# Reshaping a nanobody against ribosomal RNA large subunit methyltransferase H

The target, ribosomal RNA large subunit methyltransferase H from Cyanobacteriota: MQGVKARIIAVGKIKKKWIAAGVNEYLKRLPRMEIQEIKDTGKEKEAEKILAMLKQYDNLIVLSEDGEMFDSIELSQLLNQEMAQDVVFAIGGQDGVSETLKQSARRVLSLSRLTFPHELARLILVEQIYRAQTIINHQSYHR

The starting nanobody, numbered sequentially along its chain: QVQLVESGGGLVQPGRSLRLSCAASGYTFKYAYLAWYRQAPGKQRELVASIFFLDRADYADSVKGRFTISRDNGKNTVYLQMNSLKPEDTAVYYCNVGRELYWGQGTQVTVSS

Co-folded model of the target and the binder:
């Protein structure tokens, strides 16, 4: 079985070492994942940068607090159904994402009704992508 | 304030063609995810076609091969070319920006002999 293929474009660097370590541990198990960091330059400039990094067959999924809620099974279905196309997740910085970026997205999703610091949200997303991979591959991680 | 105005609907015989247009004011389509939806009487609104800002188009199975979505960013307009129209294509057609953010008023398409 092939691993999940996806990109994360995230605003800002991870400064907390324990979060960076956690992200790296999950990335070892996600050989077809990549994370691209961009500078925190304000949400309109960030949107322009993210959009410039996209290709025609990318499926842009923007993470925002006002997005649709989803569960781990739904995420696995989304990633499995779109395996022929590249999925790109975008995570904003401290100030969130612009309306321009949301308007470009195929989906705007929310990780939780709770608010998380952007670094923790990145770790949560990577863990959920790994969980989705285990669901697709019928592995015992998701219970 | 974003306004979307659809045009090009009408009454046509089966097998004929129509071209719908949706012009925007107060918003620039350059990066927008654009779509056409339709709603037949007594049915839920359904996605007909969508187009990514890099021009990848996706279509509902029921219209694939007959309908073509396109856009002209210079005119701030999205189009739906509808060929080989069938009675089941009868619906109000809606232009949409940002998946569900902005909607037009709709334009009626009626296909009947």
């Amino acid at each position: 079985m092939q691993g999940v293929k996806a990109r994360i474009i995230a605003v800002g660097k991870i400064k907390k070492k324990w979060i960076a370590a956690g992200v790296n541990e999950y990335l070892k198990r996600l050989p077809r994942m990549e994370i691209q960091e961009i500078k925190d330059t304000g949400k309109e400039k960030e949107a322009e940068k993210i959009l410039a990094m996209l290709k025609q067959y990318d499926n842009l999924i923007v993470l925002s607090e006002d997005g649709e809620m989803f569960d781990s099974i739904e995420l696995s279905q989304l990633l499995n159904q779109e395996m022929a196309q590249d999925v790109v997740f975008a995570i904003g910085g401290q100030d969130g994402v612009s309306e321009t970026l949301k308007q470009s997205a195929r989906r705007v999703l929310s990780l939780s009704r709770l608010t998380f610091p952007h670094e923790l949200a990145r770790l949560i997303l990577v863990e959920q992508i790994y969980r989705a991979q285990t669901i697709i591959n019928h592995q015992s991680y998701h219970r | 304030q974003v306004q979307l105005v659809e045009s090009g609907g009408g009454l046509v015989q089966p097998g004929r063609s129509l071209r719908l247009s949706c012009a925007a004011s107060g918003y620039t389509f350059k990066y927008a995810y654009l779509a056409w939806y339709r709603q037949a009487p007594g049915k839920q609104r359904e996605l007909v076609a969508s187009i990514f800002f890099l021009d990848r188009a996706d279509y509902a199975d029921s219209v694939k091969g007959r309908f073509t979505i396109s856009r002209d960013n210079g005119k701030n307009t999205v189009y739906l070319q509808m060929n080989s129209l069938k009675p089941e294509d009868t619906a109000v057609y809606y232009c949409n920006v940002g998946r569900e953010l902005y909607w037009g008023q709709g334009t009626q398409v009626t296909v009947s002999s």

All structures and binding changes here were predicted by computer, not measured in the lab.

## Contacts across the CDR loops

Round 1 made the replacement R99H in CDR3. The binder's R99 formed a salt bridge with the target's E68 and lay against its like-charged R107. Set against the running best, the variant was predicted to bind far more weakly. No reliable pose emerged, leaving the cause uncertain, though histidine's rigid ring may have fitted poorly.

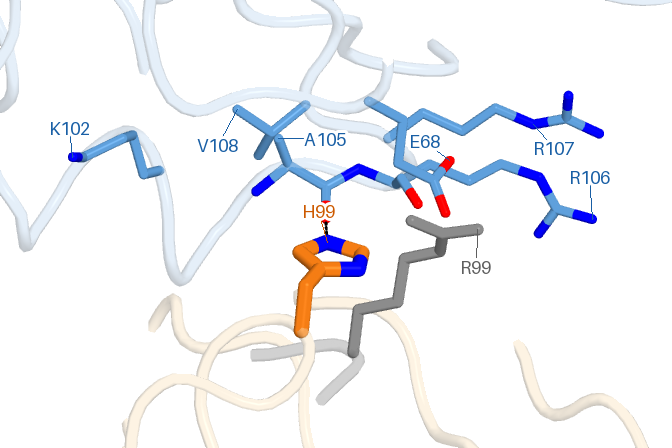
R99H, with the old side chain gray, the new one orange and target residues, including E68 and R107, blue. Here and below, any dashes link polar atoms that lie close in one sampled model; the discussion ignores those that don't recur across predictions.

Round 2 tried Y31R+R56G. In CDR1, Y31 rested on the target's L51 and T100 and made a backbone hydrogen bond to S104. In CDR2, R56 touched the target's Y57 and hydrogen-bonded to N59 and the backbone of Q56 and D58. The model suggested much lower affinity and could not place the binder confidently. Losing either the ring or the arginine's bonds could have been responsible.

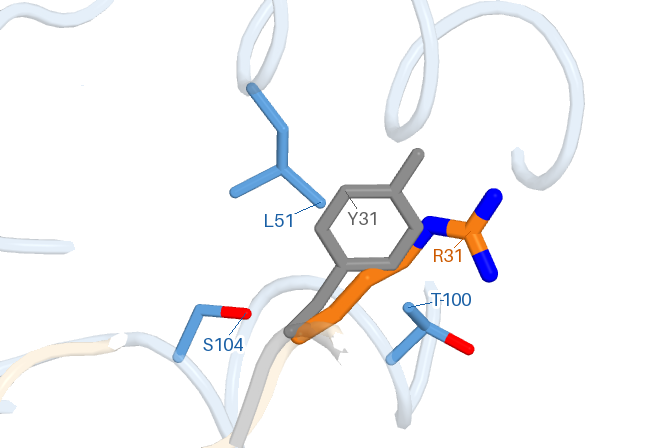
Y31R laid onto the earlier design's pose, beside target L51, T100 and S104.

Round 3 tested F52N, replacing a CDR2 ring that leaned on the target's Q56. Once it was introduced, the predicted interaction weakened. With no dependable pose, there was little to show why asparagine fared worse in this setting.

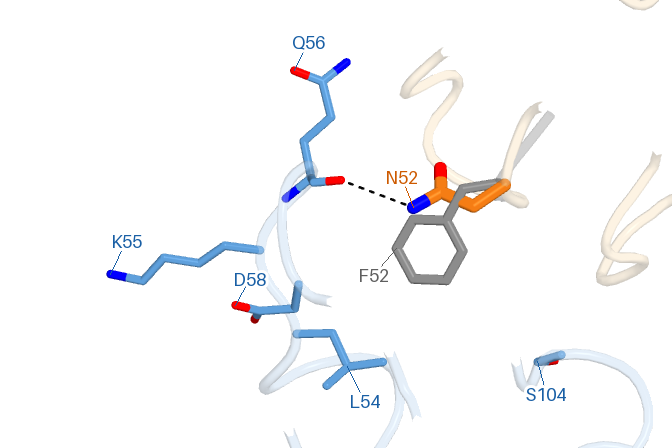
F52N near target L54, K55 and Q56.

## CDR3 and the stretch around the target's Q103

Round 4 brought in L101E, where the binder's leucine touched the target's Q103. The computed effect on binding was about neutral, and the starting design stayed the running best. The glutamate found no steady partner, but the binder's D58 gained a salt bridge to the target's R106, which R99 also now contacted. These gains may have offset the loss.

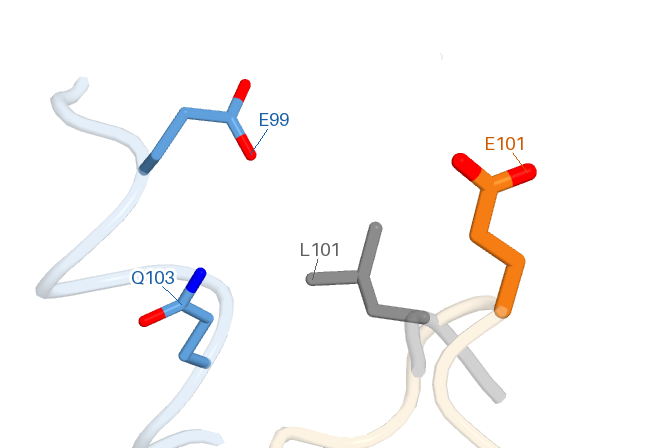
L101E beside target E99 and Q103.

Round 5 tried R99G, removing the arginine that paired with the target's E68 and lay against R107. The variant was a stronger predicted binder and became the running best. G99 formed a backbone-to-backbone hydrogen bond with the target's A105. The binder's V97 settled against the target's Q103, while Y27 lost its hydrogen bond to that residue. The salt bridge was evidently dispensable: glycine probably let the backbones approach in a way neither arginine nor histidine allowed.

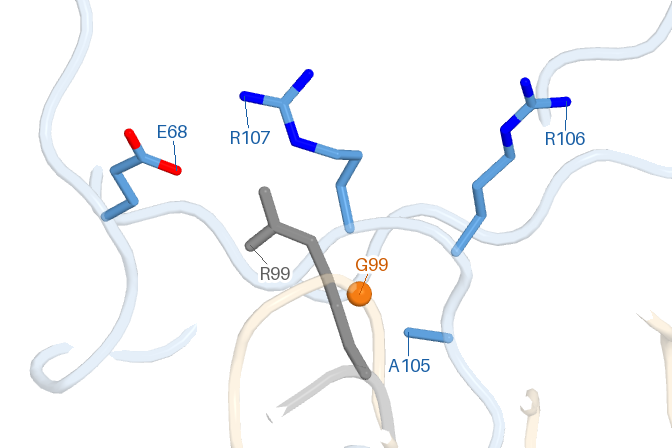
R99G among target E68, A105, R106 and R107.

## The rim of CDR1 and CDR2

Round 6 combined Y31P+F53S. Both binder rings lay on the target's L51, with Y31 also contacting T100 and S104. The model put affinity far below that of the running best and gave no trustworthy pose. Stripping aromatic cover from L51 was a plausible cause, as was proline's constraint on the backbone, but the replacements were not tested separately.

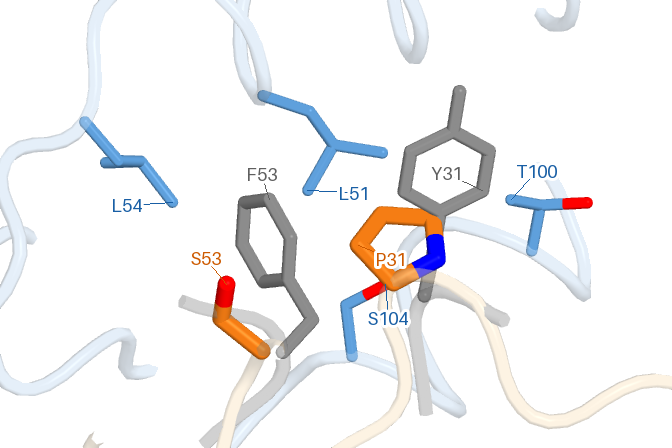
Y31P+F53S laid onto the earlier design's pose, near target L51, L54, T100 and S104.

Round 7 made L54I+D58S in CDR2. The binder's L54 sat against the target's K55 and Q56, with a backbone hydrogen bond to Q56, while the binder's D58 only grazed the target's R106. With both introduced, the modelled interaction weakened sharply. The pose became uncertain. Isoleucine branches close to the backbone and may have crowded the loop, though losing the aspartate's charge could also have mattered.

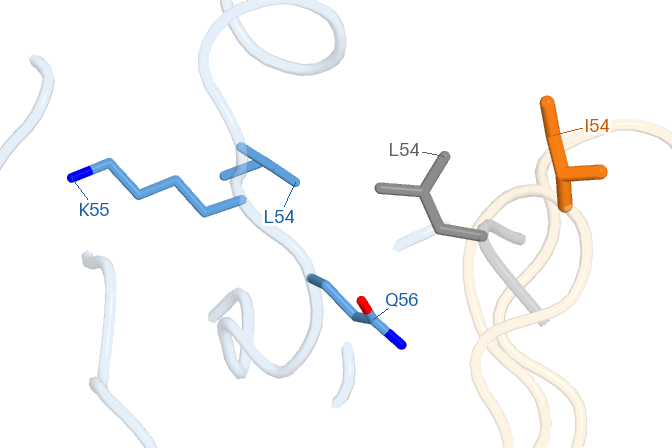
L54I beside target L54, K55 and Q56.

Round 8 paired Y27H+D55G. Y27 in CDR1 still rested on the target's Q103, and D55 in CDR2 brushed its Q56. The predicted effect was favorable, and both replacements joined R99G in the running best. H27 had no lasting contact, G55 remained marginal, and the binder's L54 lost its backbone hydrogen bond to the target's Q56. These contacts did not explain the gain, and neither replacement could be credited alone.

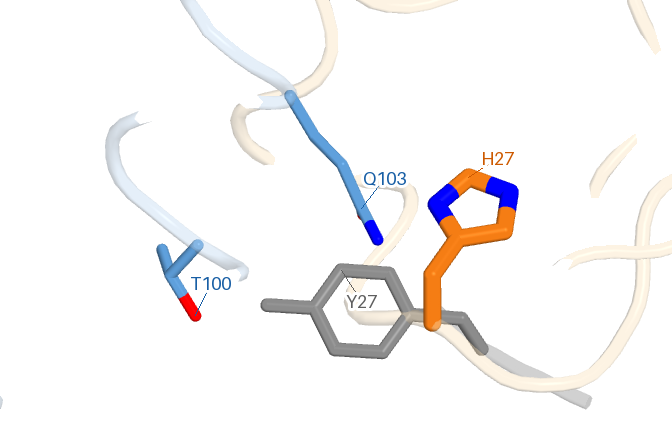
Y27H near target T100 and Q103.

Round 9 tested T28N, at a CDR1 threonine that just reached the target's T100 and Q103. The variant was predicted to bind about as well as the running best and was not kept. N28 lay against T100 and hydrogen-bonded to it, perhaps only compensating for the hydrogen bonds to water it gave up.

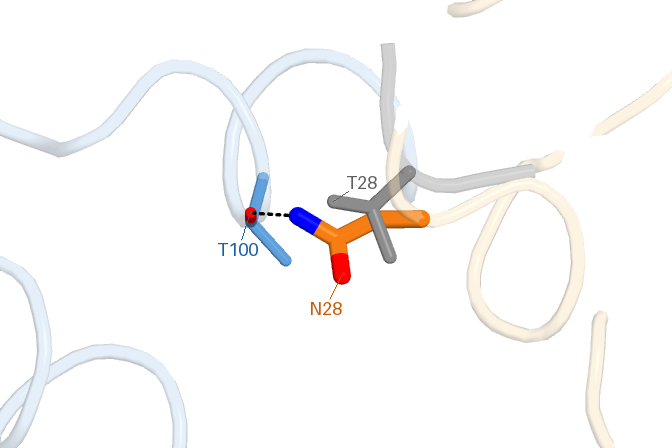
T28N next to target T100.

## CDR2 against the target's Q56 loop

Round 10 introduced F52L. By now the binder's phenylalanine rested on the target's L54 as well as Q56. The model indicated a large drop in affinity. Leucine only skimmed the target's Q56, D58 and N59, while the binder's R56 gained a salt bridge to the target's D86, suggesting a shifted pose. Leucine apparently offered neither the ring's broad face nor a polar group to make up for it.

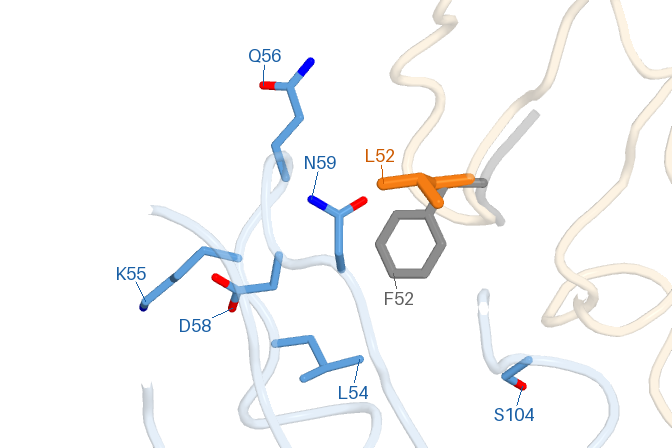
F52L near target L54, Q56, D58 and N59.

Round 11 returned to F52N, replacing that same ring on the target's L54 and Q56. Once it was introduced, the predicted interaction strengthened, and the replacement was carried forward. N52 hydrogen-bonded to the backbone of the target's Q56, and the binder's L54 regained its own backbone bond to that residue. The reversal from round 3 suggested that asparagine needed the setting created by R99G and Y27H+D55G, though which of them mattered was unresolved.

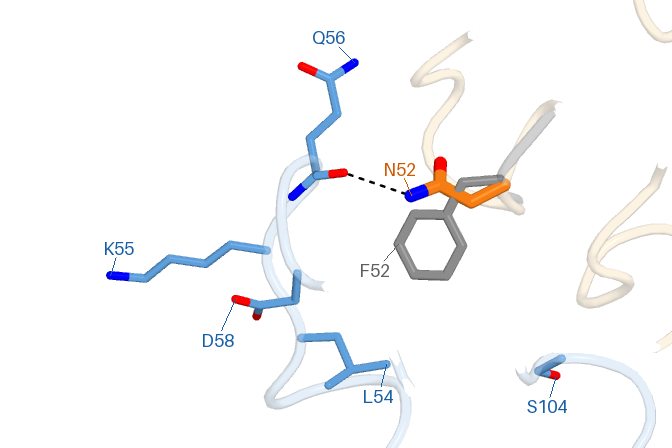
F52N beside target L54, K55, Q56 and D58.

## CDR3 near the target's E68

Round 12 revisited L101E, with the binder's leucine now lying on the target's K102 and V108. The computed effect on binding was unfavorable, so leucine stayed. E101 sat close to the target's E68, and the binder's Y102 lost its hydrogen bond to the target's E99. Unlike in round 4, the replacement traded nonpolar packing for a nearby like charge, which probably explained the different result.

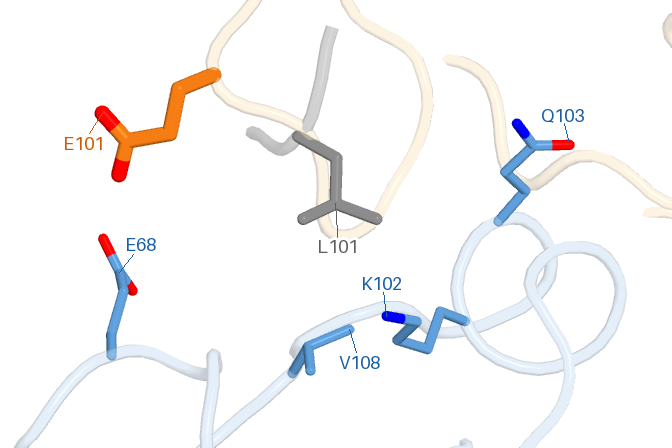
L101E among target E68, K102, Q103 and V108.

Round 13 tried E100G, removing a binder glutamate close to the target's negatively charged E68. The variant was predicted to be a roughly equivalent binder and was set aside. G100 made no persistent contact, while the binder's L101 picked up the target's Q103. Any repulsion was probably mild, or its relief was offset by a floppier loop.

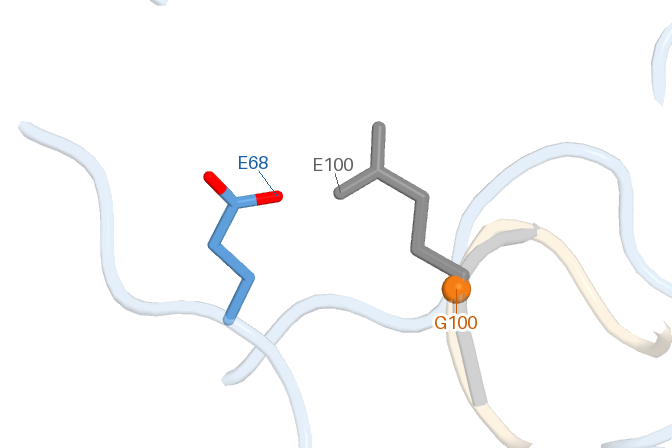
E100G near target E68.

## CDR1 and CDR2 at the target's backbone

Round 14 combined Y33Q+N52D. The binder's Y33 hydrogen-bonded backbone to backbone with the target's Q103 and lay across S104, A105 and R106, while N52 bonded to the backbone of the target's Q56. The model left affinity far lower than before, without a convincing pose. Glutamine lacks tyrosine's flat surface, and aspartate lacks asparagine's hydrogen-bond donor, so either could have been at fault.

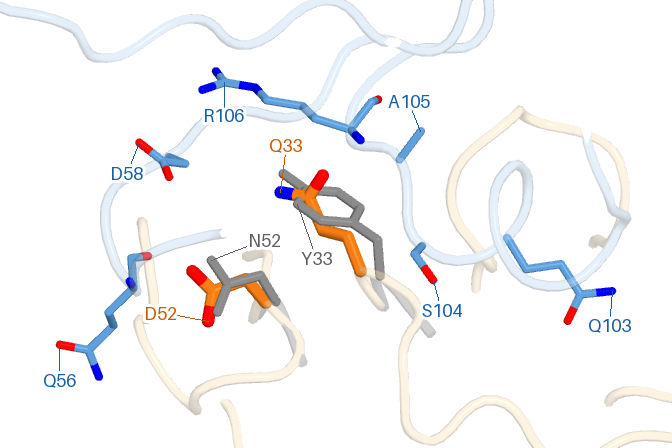
Y33Q+N52D laid onto the earlier design's pose, with target Q56, Q103, S104, A105 and R106.

Round 15 made A32S, at a CDR1 alanine in light contact with the target's Q103 and S104. With it introduced, the predicted interaction weakened. Serine touched the same residues just as lightly, so the contacts offered no explanation.

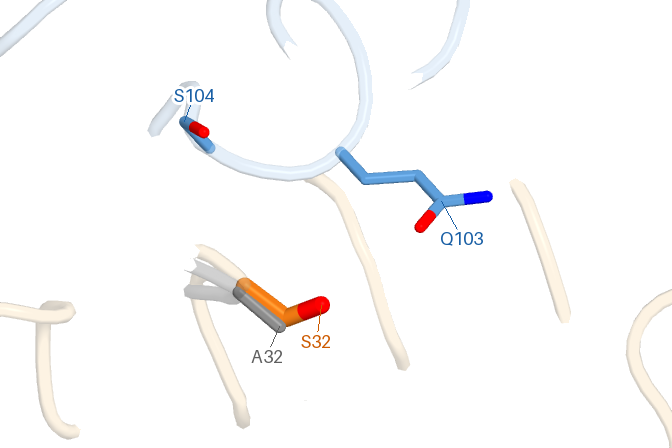
A32S beside target Q103 and S104.

## What this target wants

The best design came from round 11 and carried Y27H+F52N+D55G+R99G. It had a confidently modelled interface and was predicted to bind far better than the start.

Its sequence: QVQLVESGGGLVQPGRSLRLSCAASGHTFKYAYLAWYRQAPGKQRELVASINFLGRADYADSVKGRFTISRDNGKNTVYLQMNSLKPEDTAVYYCNVGGELYWGQGTQVTVSS

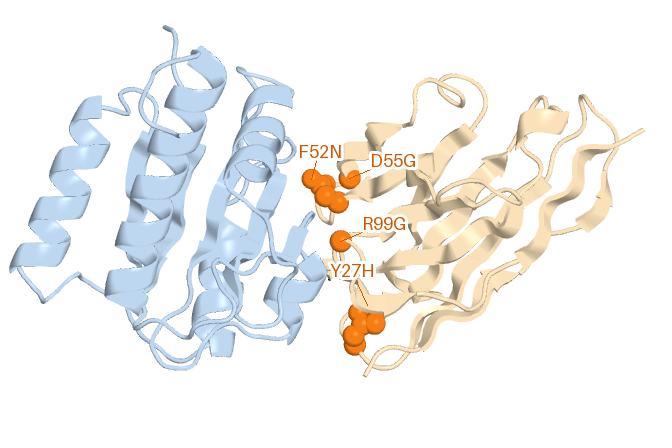
The whole final complex, with the target pale blue, the binder pale orange and side chains that differ from the start as orange spheres.

The predictions favor a binder that combines backbone hydrogen bonds with aromatic and nonpolar packing. Binder Y31 and F53 cover the target's L51, and Y33 lies along its Q103 to R106 stretch. Keeping these rings looks prudent, although they were only replaced in paired edits. In CDR2, they favor a neutral, hydrogen-bonding asparagine at 52, given the other retained replacements, with binder L54 and R56 kept against the target's Q56 loop. In CDR3, they favor glycine at 99 to reach the backbone of the target's A105, and leucine at 101 against its K102 and V108, flanked by binder V97 and Y102 on its Q103.

In the binder, the predictions argue against histidine at 99, leucine at 52, serine at 32, and glutamate at 101 once that position faces the target's E68. Positions 28 and 100 look more tolerant, but neither adding a hydrogen bond nor removing a like charge there improved predicted binding.